# Nanobody substitutions against an AlpA family phage regulatory protein

Target, an AlpA family phage regulatory protein from Gammaproteobacteria: MTSTRLLRIKQVQQLTSLSKSYIYQLCNQNQFPKSIPLVKGGTAVAWVESEIFAFIESRIKARDEGEV

Starting nanobody binder, numbered sequentially along its chain: QVQLQESGGGTVQPGGSLKLSCSAAPEINIKYFYMGWFRQAPGQEREFVAGIFGVLGPTYYADSVKGRFTISRDNAMNAVYLQMNSVKAEDTAVYYCAAAEITPGFPPGLKPDYWGQGTQVTVSS

The predicted pose of the binder on its target:
């Protein structure tokens, strides 16, 4: 089984350097990895770590491929 | 045309070591792929073994191989490797290299787009 690590909003901010409000804005626009509700009926959410790094690496690829 | 080609499989004794290699075709620049190893034993579903990002991201391992297996990559050689140490009978399987393209769009995907043909690893006394 894969070792799945979940991240809370503070950790996602630290890895991405994005503000809390901007992360939620991007989520609402389907421009960010989707969060997972941690409990049924609750408001607490988390993100899968590998998906956050895939997001970061996609931005690196975009830079390298040519915004020229 | 072959996109991913595994090599290095064979027979090894319990407690021994084996190194697998996966060469990617030039059109698959592995720096921009999430590369991984999967395995499938007879009668079992294909299972994740290890994964590696191309730039900043971490490596990941299945719990059953942590501390025994090491994934690595050489972006200049366009190759990914699996060092298998302290092998056990339950490691007997066909090992597949897999590649998931990291695109600049949103959301990024991690589901493999490419699979190798597999290489047999047999751990026997």

Every structure and binding change here is a computational prediction, not a measurement.

## CDR2 and CDR3 along the target's helices

Problem: What is the net effect on binding of Phe53→Tyr with Pro104→Val?

Solution: A large predicted loss, with no reliable pose. In CDR2, binder Phe53 lies against target Ser50, Phe53, Ala54 and Glu57. In CDR3, Pro104 touches target Lys61 and Ala62, and its backbone hydrogen-bonds to Arg59. Either substitution could be responsible.

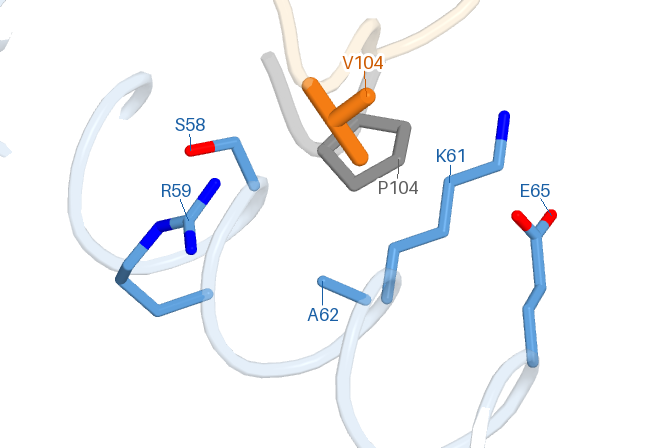
Pro104→Val near target Arg59, Lys61 and Ala62, with the old side chain gray, the new one orange and target residues blue. Dashes in these pictures mark polar contacts in a single prediction; the text counts only contacts that most of the models share.

Problem: Does the binder bind better with Gly54→Asn?

Solution: No, it is predicted worse. This CDR2 position keeps its backbone hydrogen bond to target Glu57, but binder Gly57 loses its own, and Leu56 leaves target Ile60. The loop may need glycine's conformational freedom.

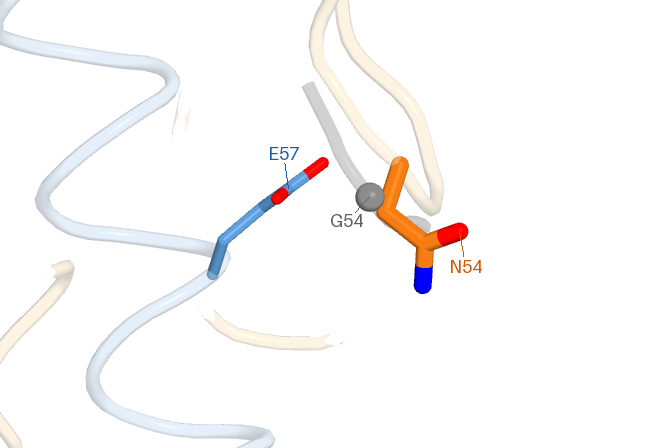
Gly54→Asn beside target Glu57.

Problem: Is the Phe53→Ile variant predicted to be the better binder?

Solution: No, far worse, and its placement is uncertain. Branched isoleucine probably cannot reproduce the flat ring's fit against the target helix.

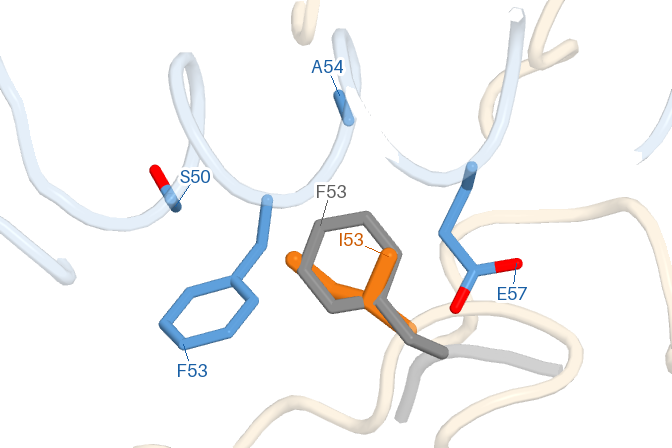
Phe53→Ile with target Ser50, Phe53, Ala54 and Glu57.

Problem: What is the net effect of Gly57→Leu in CDR2?

Solution: A predicted loss. Glycine's backbone hydrogen bond to target Glu57 gives way to a glancing contact, and binder Leu56 shifts from target Ile60 to Phe53 and Ile56. The added bulk seems to reshape the loop.

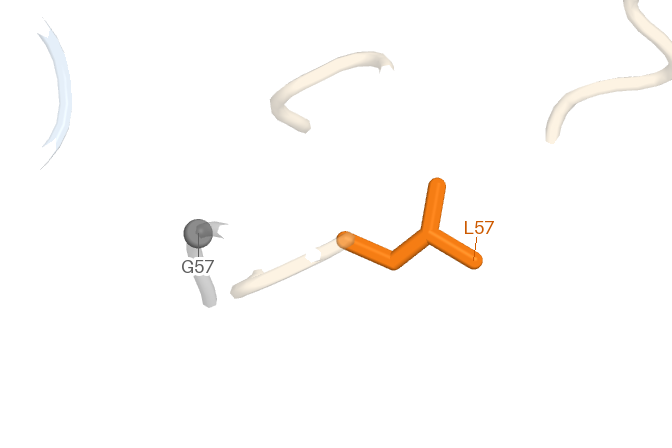
Gly57→Leu, with the old binder laid onto the new pose.

Problem: Does binding improve with Tyr60→Trp and Pro104→Ala?

Solution: No, it is predicted far worse, without a dependable pose. In CDR2, Tyr60 hydrogen-bonds to target Glu49 and rests on Ser50. Tryptophan lacks its hydroxyl and alanine lacks proline's rigidity, but their effects cannot be separated.

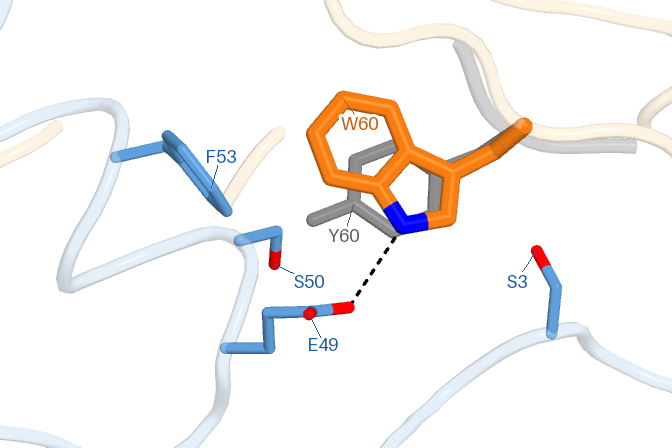
Tyr60→Trp near target Glu49, Ser50 and Phe53.

## CDR3 and neighbouring CDR1

Problem: Is the design with Ile102→Tyr and Pro107→Glu, both in CDR3, predicted to bind better?

Solution: No, far worse, and no convincing pose emerges. Ile102 nestles against target Glu57 and Ser58, its backbone bonded to Lys61, while Pro107 only grazes target Asn30. Crowding at 102 or a loosened loop at 107 could be to blame.

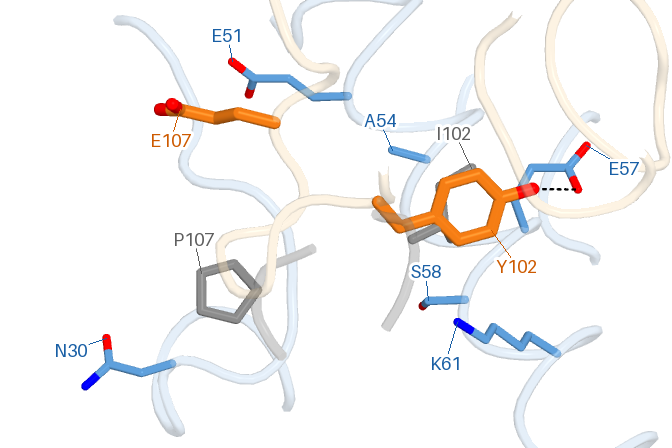
Ile102→Tyr and Pro107→Glu with target Asn30, Glu57, Ser58 and Lys61.

Problem: What is the net effect of Phe33→Leu in CDR1 with Gly109→Ser in CDR3?

Solution: A predicted loss. Neither position contacts the target steadily, before or after. Yet binder Gly54 and Gly57 lose their hydrogen bonds to target Glu57, and binder Glu101 loses its salt bridge to target Lys61, suggesting an indirect effect on loop shape.

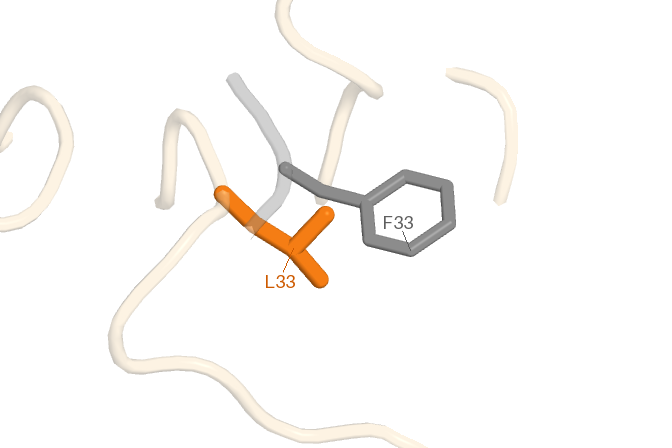
Phe33→Leu, with no target residue close enough to draw.

Problem: Does the binder bind better with Pro108→Tyr in CDR3?

Solution: Yes, it is predicted better. Proline sits on target Ala54 and Phe55, whereas tyrosine reaches Pro33 and Glu51, and framework Phe48 gains contact with target Met1. Aromatic rings stack well on proline, which may explain the gain. This becomes the best design so far.

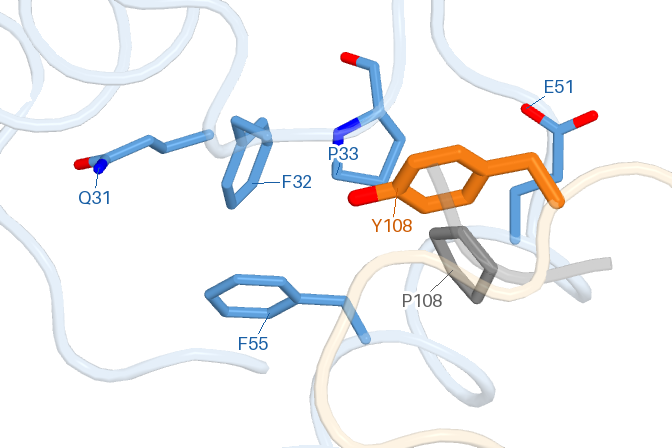
Pro108→Tyr near target Pro33, Glu51 and Phe55, with the old binder laid onto the new pose.

## Side chains of CDR2 and CDR3

Problem: Is Phe53→Tyr, added to the best design so far, predicted to help?

Solution: No, it is far worse, with no trustworthy pose. Only a hydroxyl is added, so the ring's site between target Ser50 and Glu57 appears to have no room or partner for one.

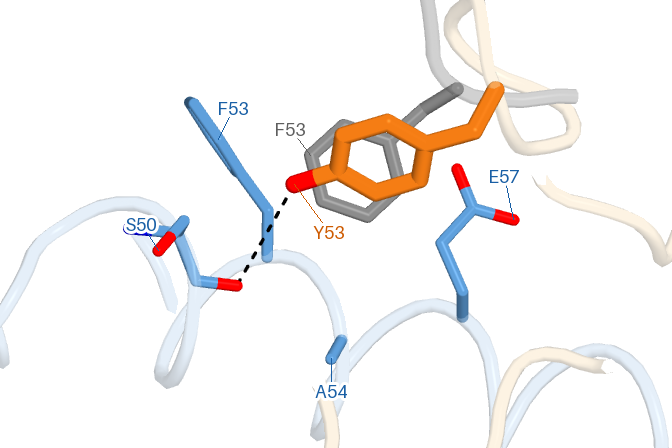
Phe53→Tyr with target Ser50, Phe53, Ala54 and Glu57.

Problem: What is the net effect of Leu56→Asn in CDR2 with Phe106→Thr in CDR3?

Solution: A large predicted loss, leaving the pose unresolved. Leu56 covers target Ile60 and bonds to Glu57 through its backbone, while Phe106 touches target Gln31. Polar asparagine should suit Ile60 poorly, though it is not tested alone.

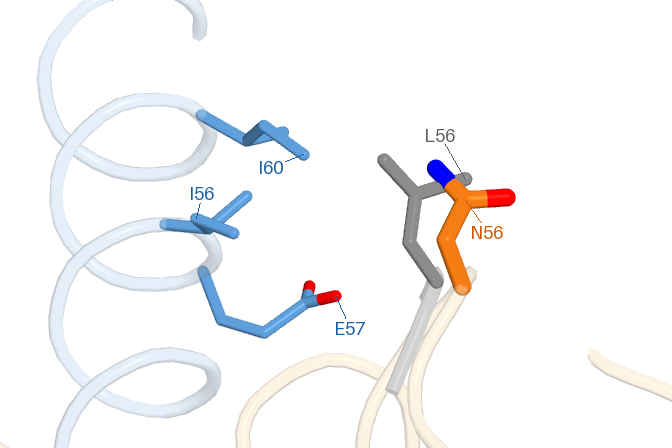
Leu56→Asn near target Ile56, Glu57 and Ile60.

Problem: Does binding improve with Ile102→Asn and Tyr108→Arg?

Solution: No, it is predicted far worse, and cannot be placed reliably. Ile102 now lies on target Ala54, Glu57 and Ser58, and Tyr108 on target Pro33 and Glu51. Both replacements are more polar, so either may sacrifice hydrophobic packing.

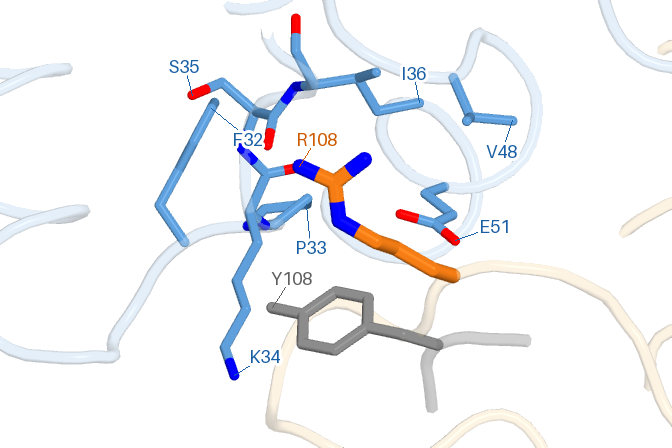
Tyr108→Arg near target Phe32, Pro33 and Glu51, with the variant laid onto the earlier design's pose.

Problem: Is the design with Phe106→Gly and Gly109→Ser predicted to be the better binder?

Solution: Yes, predicted better. Position 106 gives up target Gln31, and 109 still only brushes target Glu51. However, Tyr108 gains target Phe32, and framework Tyr61 forms a backbone hydrogen bond to target Ser3, although Tyr60 loses one to target Ser50. CDR3 may settle more comfortably, but neither substitution can be credited alone. Both carry forward with Tyr108 as the best design so far.

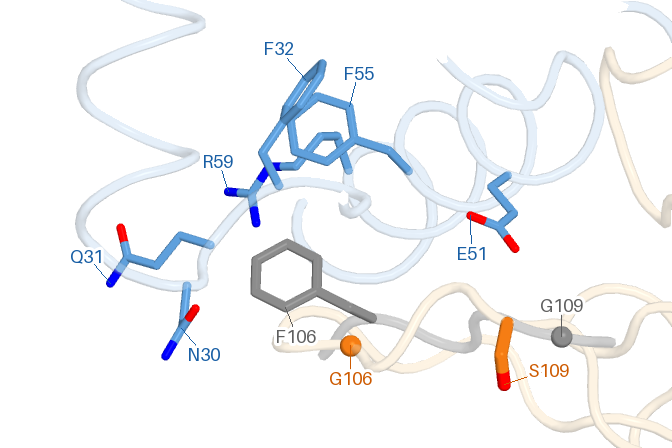
Phe106→Gly and Gly109→Ser near target Gln31, Phe32 and Glu51.

## The loops around target Glu57 and Ala54

Problem: What is the net effect of Gly54→Asp?

Solution: A large predicted loss. Both residues only skim target Glu57, but binder Gly57 loses its hydrogen bond there, and CDR1 Lys31 loses its salt bridge to target Asp64. As with asparagine, a side chain may distort CDR2, and charge repulsion could add to the cost.

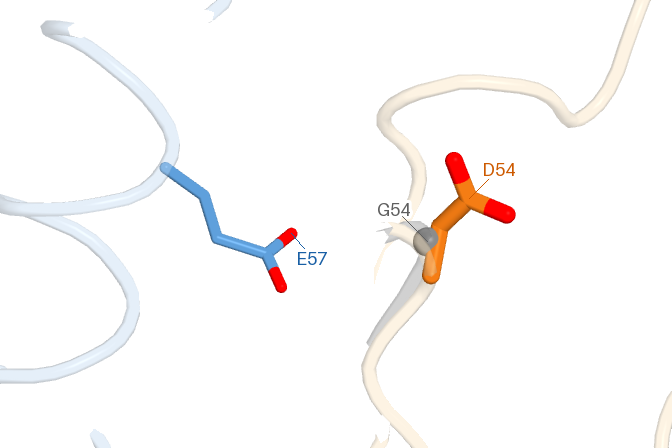
Gly54→Asp beside target Glu57.

Problem: Does the binder bind better with Pro104→Tyr and Tyr108→Pro?

Solution: No, it is predicted about the same. Tyr104 keeps target Lys61 and Ala62, adds Ser58, Glu65 and Glu67, and hydrogen-bonds to Glu65. Pro108 retains target Pro33, Ala54 and Phe55 but loses Phe32. The changes may offset each other, and neither is kept.

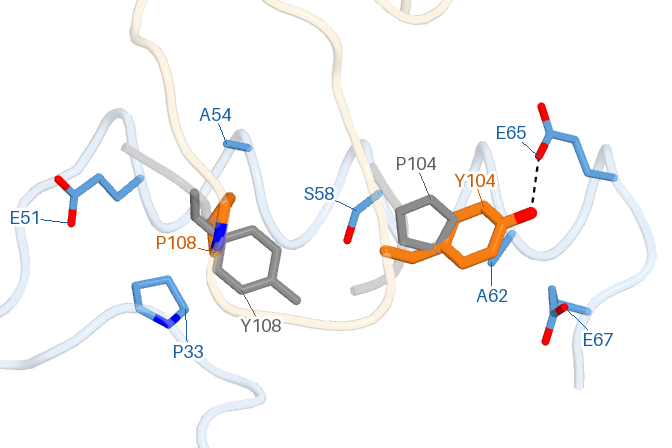
Pro104→Tyr and Tyr108→Pro with target Pro33, Ala54, Ala62, Glu65 and Glu67.

Problem: Is the design with Tyr60→Arg and Ile102→Val predicted to be the better binder?

Solution: No, far worse, with no credible pose. Arginine could in principle pair with target Glu49, but it removes the ring resting on Glu49 and Ser50. Valine offers less surface to target Ala54, Glu57 and Ser58. Either loss might matter.

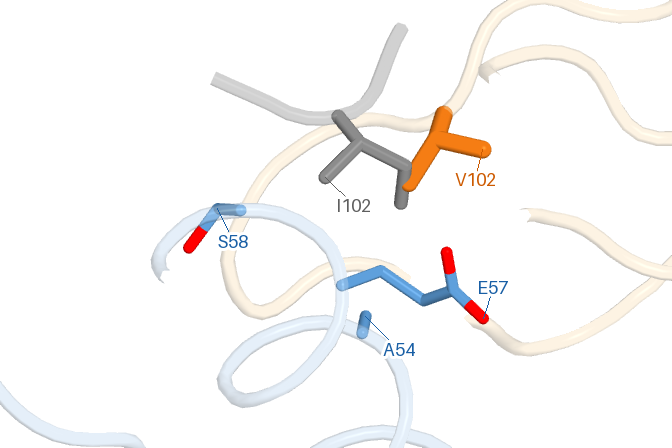
Ile102→Val near target Ala54, Glu57 and Ser58.

Problem: What is the net effect of Pro58→Asn in CDR2?

Solution: A large predicted loss. Proline lies against target Phe53, which asparagine hardly reaches. Binder Phe53 also leaves target Ser50, and the salt bridge from binder Lys31 to target Asp64 breaks. Proline probably both supplies nonpolar surface and braces the loop.

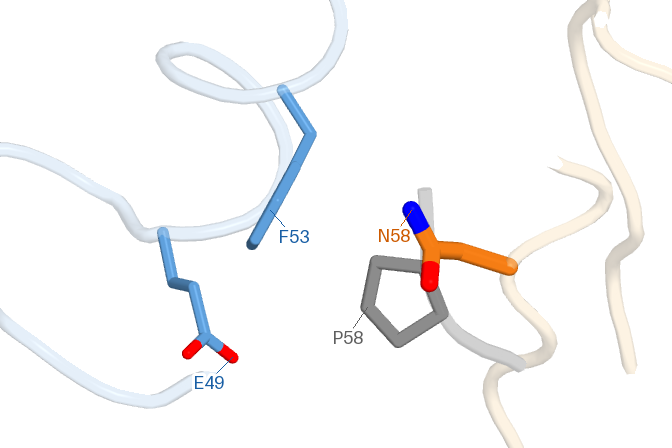
Pro58→Asn near target Glu49 and Phe53.

Problem: Does binding improve with Pro104→Gly and Tyr108→Pro?

Solution: No, it is predicted far worse. Gly104 makes a backbone hydrogen bond to target Arg59 but abandons Lys61 and Ala62, while Pro108 again misses target Phe32. Only position 104 differs from the Tyr104 design, so the side chain there appears to matter.

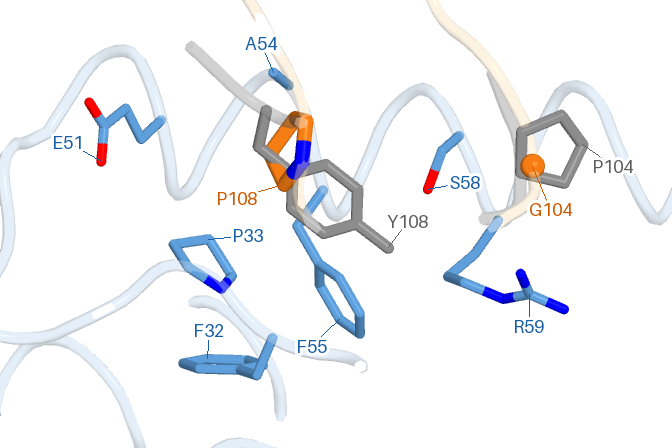
Tyr108→Pro and Pro104→Gly with target Phe32, Pro33, Phe55 and Arg59.

Problem: Is Tyr108→Pro alone predicted to give the better binder?

Solution: No, far worse. Proline touches target Pro33, Glu51 and Ala54 but loses Phe32 and Phe55, and binder Leu110 slips off target Ala54. This suggests that Tyr104 compensates for the missing ring in the earlier pair.

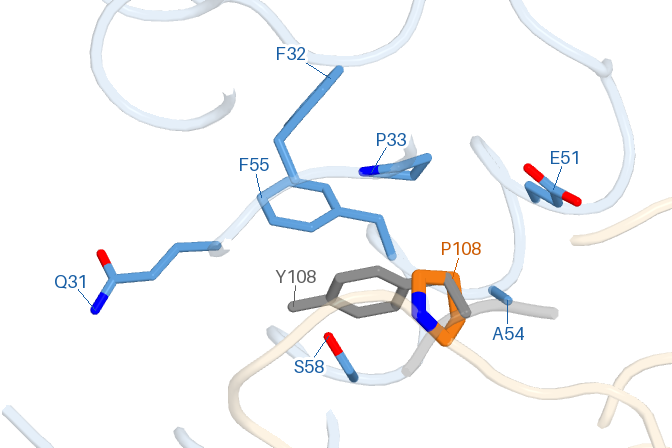
Tyr108→Pro near target Phe32, Pro33, Ala54 and Phe55.

## The whole interface

The best design overall carries Phe106→Gly, Pro108→Tyr and Gly109→Ser. It has a confidently modelled interface and is predicted to bind far better than the start.

Final sequence: QVQLQESGGGTVQPGGSLKLSCSAAPEINIKYFYMGWFRQAPGQEREFVAGIFGVLGPTYYADSVKGRFTISRDNAMNAVYLQMNSVKAEDTAVYYCAAAEITPGGPYSLKPDYWGQGTQVTVSS

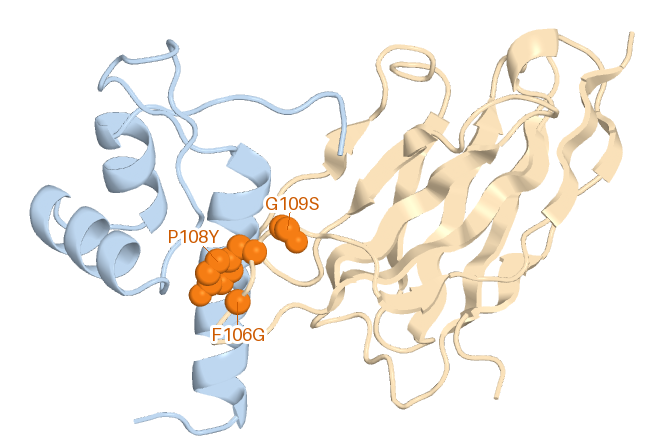
The final complex, with the target pale blue, the binder pale orange and side chains that differ from the start as orange spheres.

In CDR2, the predictions favor phenylalanine at 53, proline at 58 against target Phe53, and glycines at 54 and 57, which seem to let the backbone grip target Glu57. Binder Leu56 on target Ile60, Tyr60 on Glu49 and Ile102 on Ala54 and Ser58 also look worth keeping, though each is replaced only in paired substitutions. Salt bridges from binder Lys31 and Glu101 to target Asp64 and Lys61 complete this side.

In CDR3, the predictions favor tyrosine at 108 over target Phe32, Pro33, Ala54 and Phe55, accompanied by Gly106 and Ser109. Position 104 appears to need a side chain covering target Lys61 and Ala62; tyrosine is promising there but untested alongside Tyr108. The predictions argue against adding side chains at the CDR2 glycines, putting a hydroxyl or a branched side chain at 53, and replacing proline with asparagine at 58.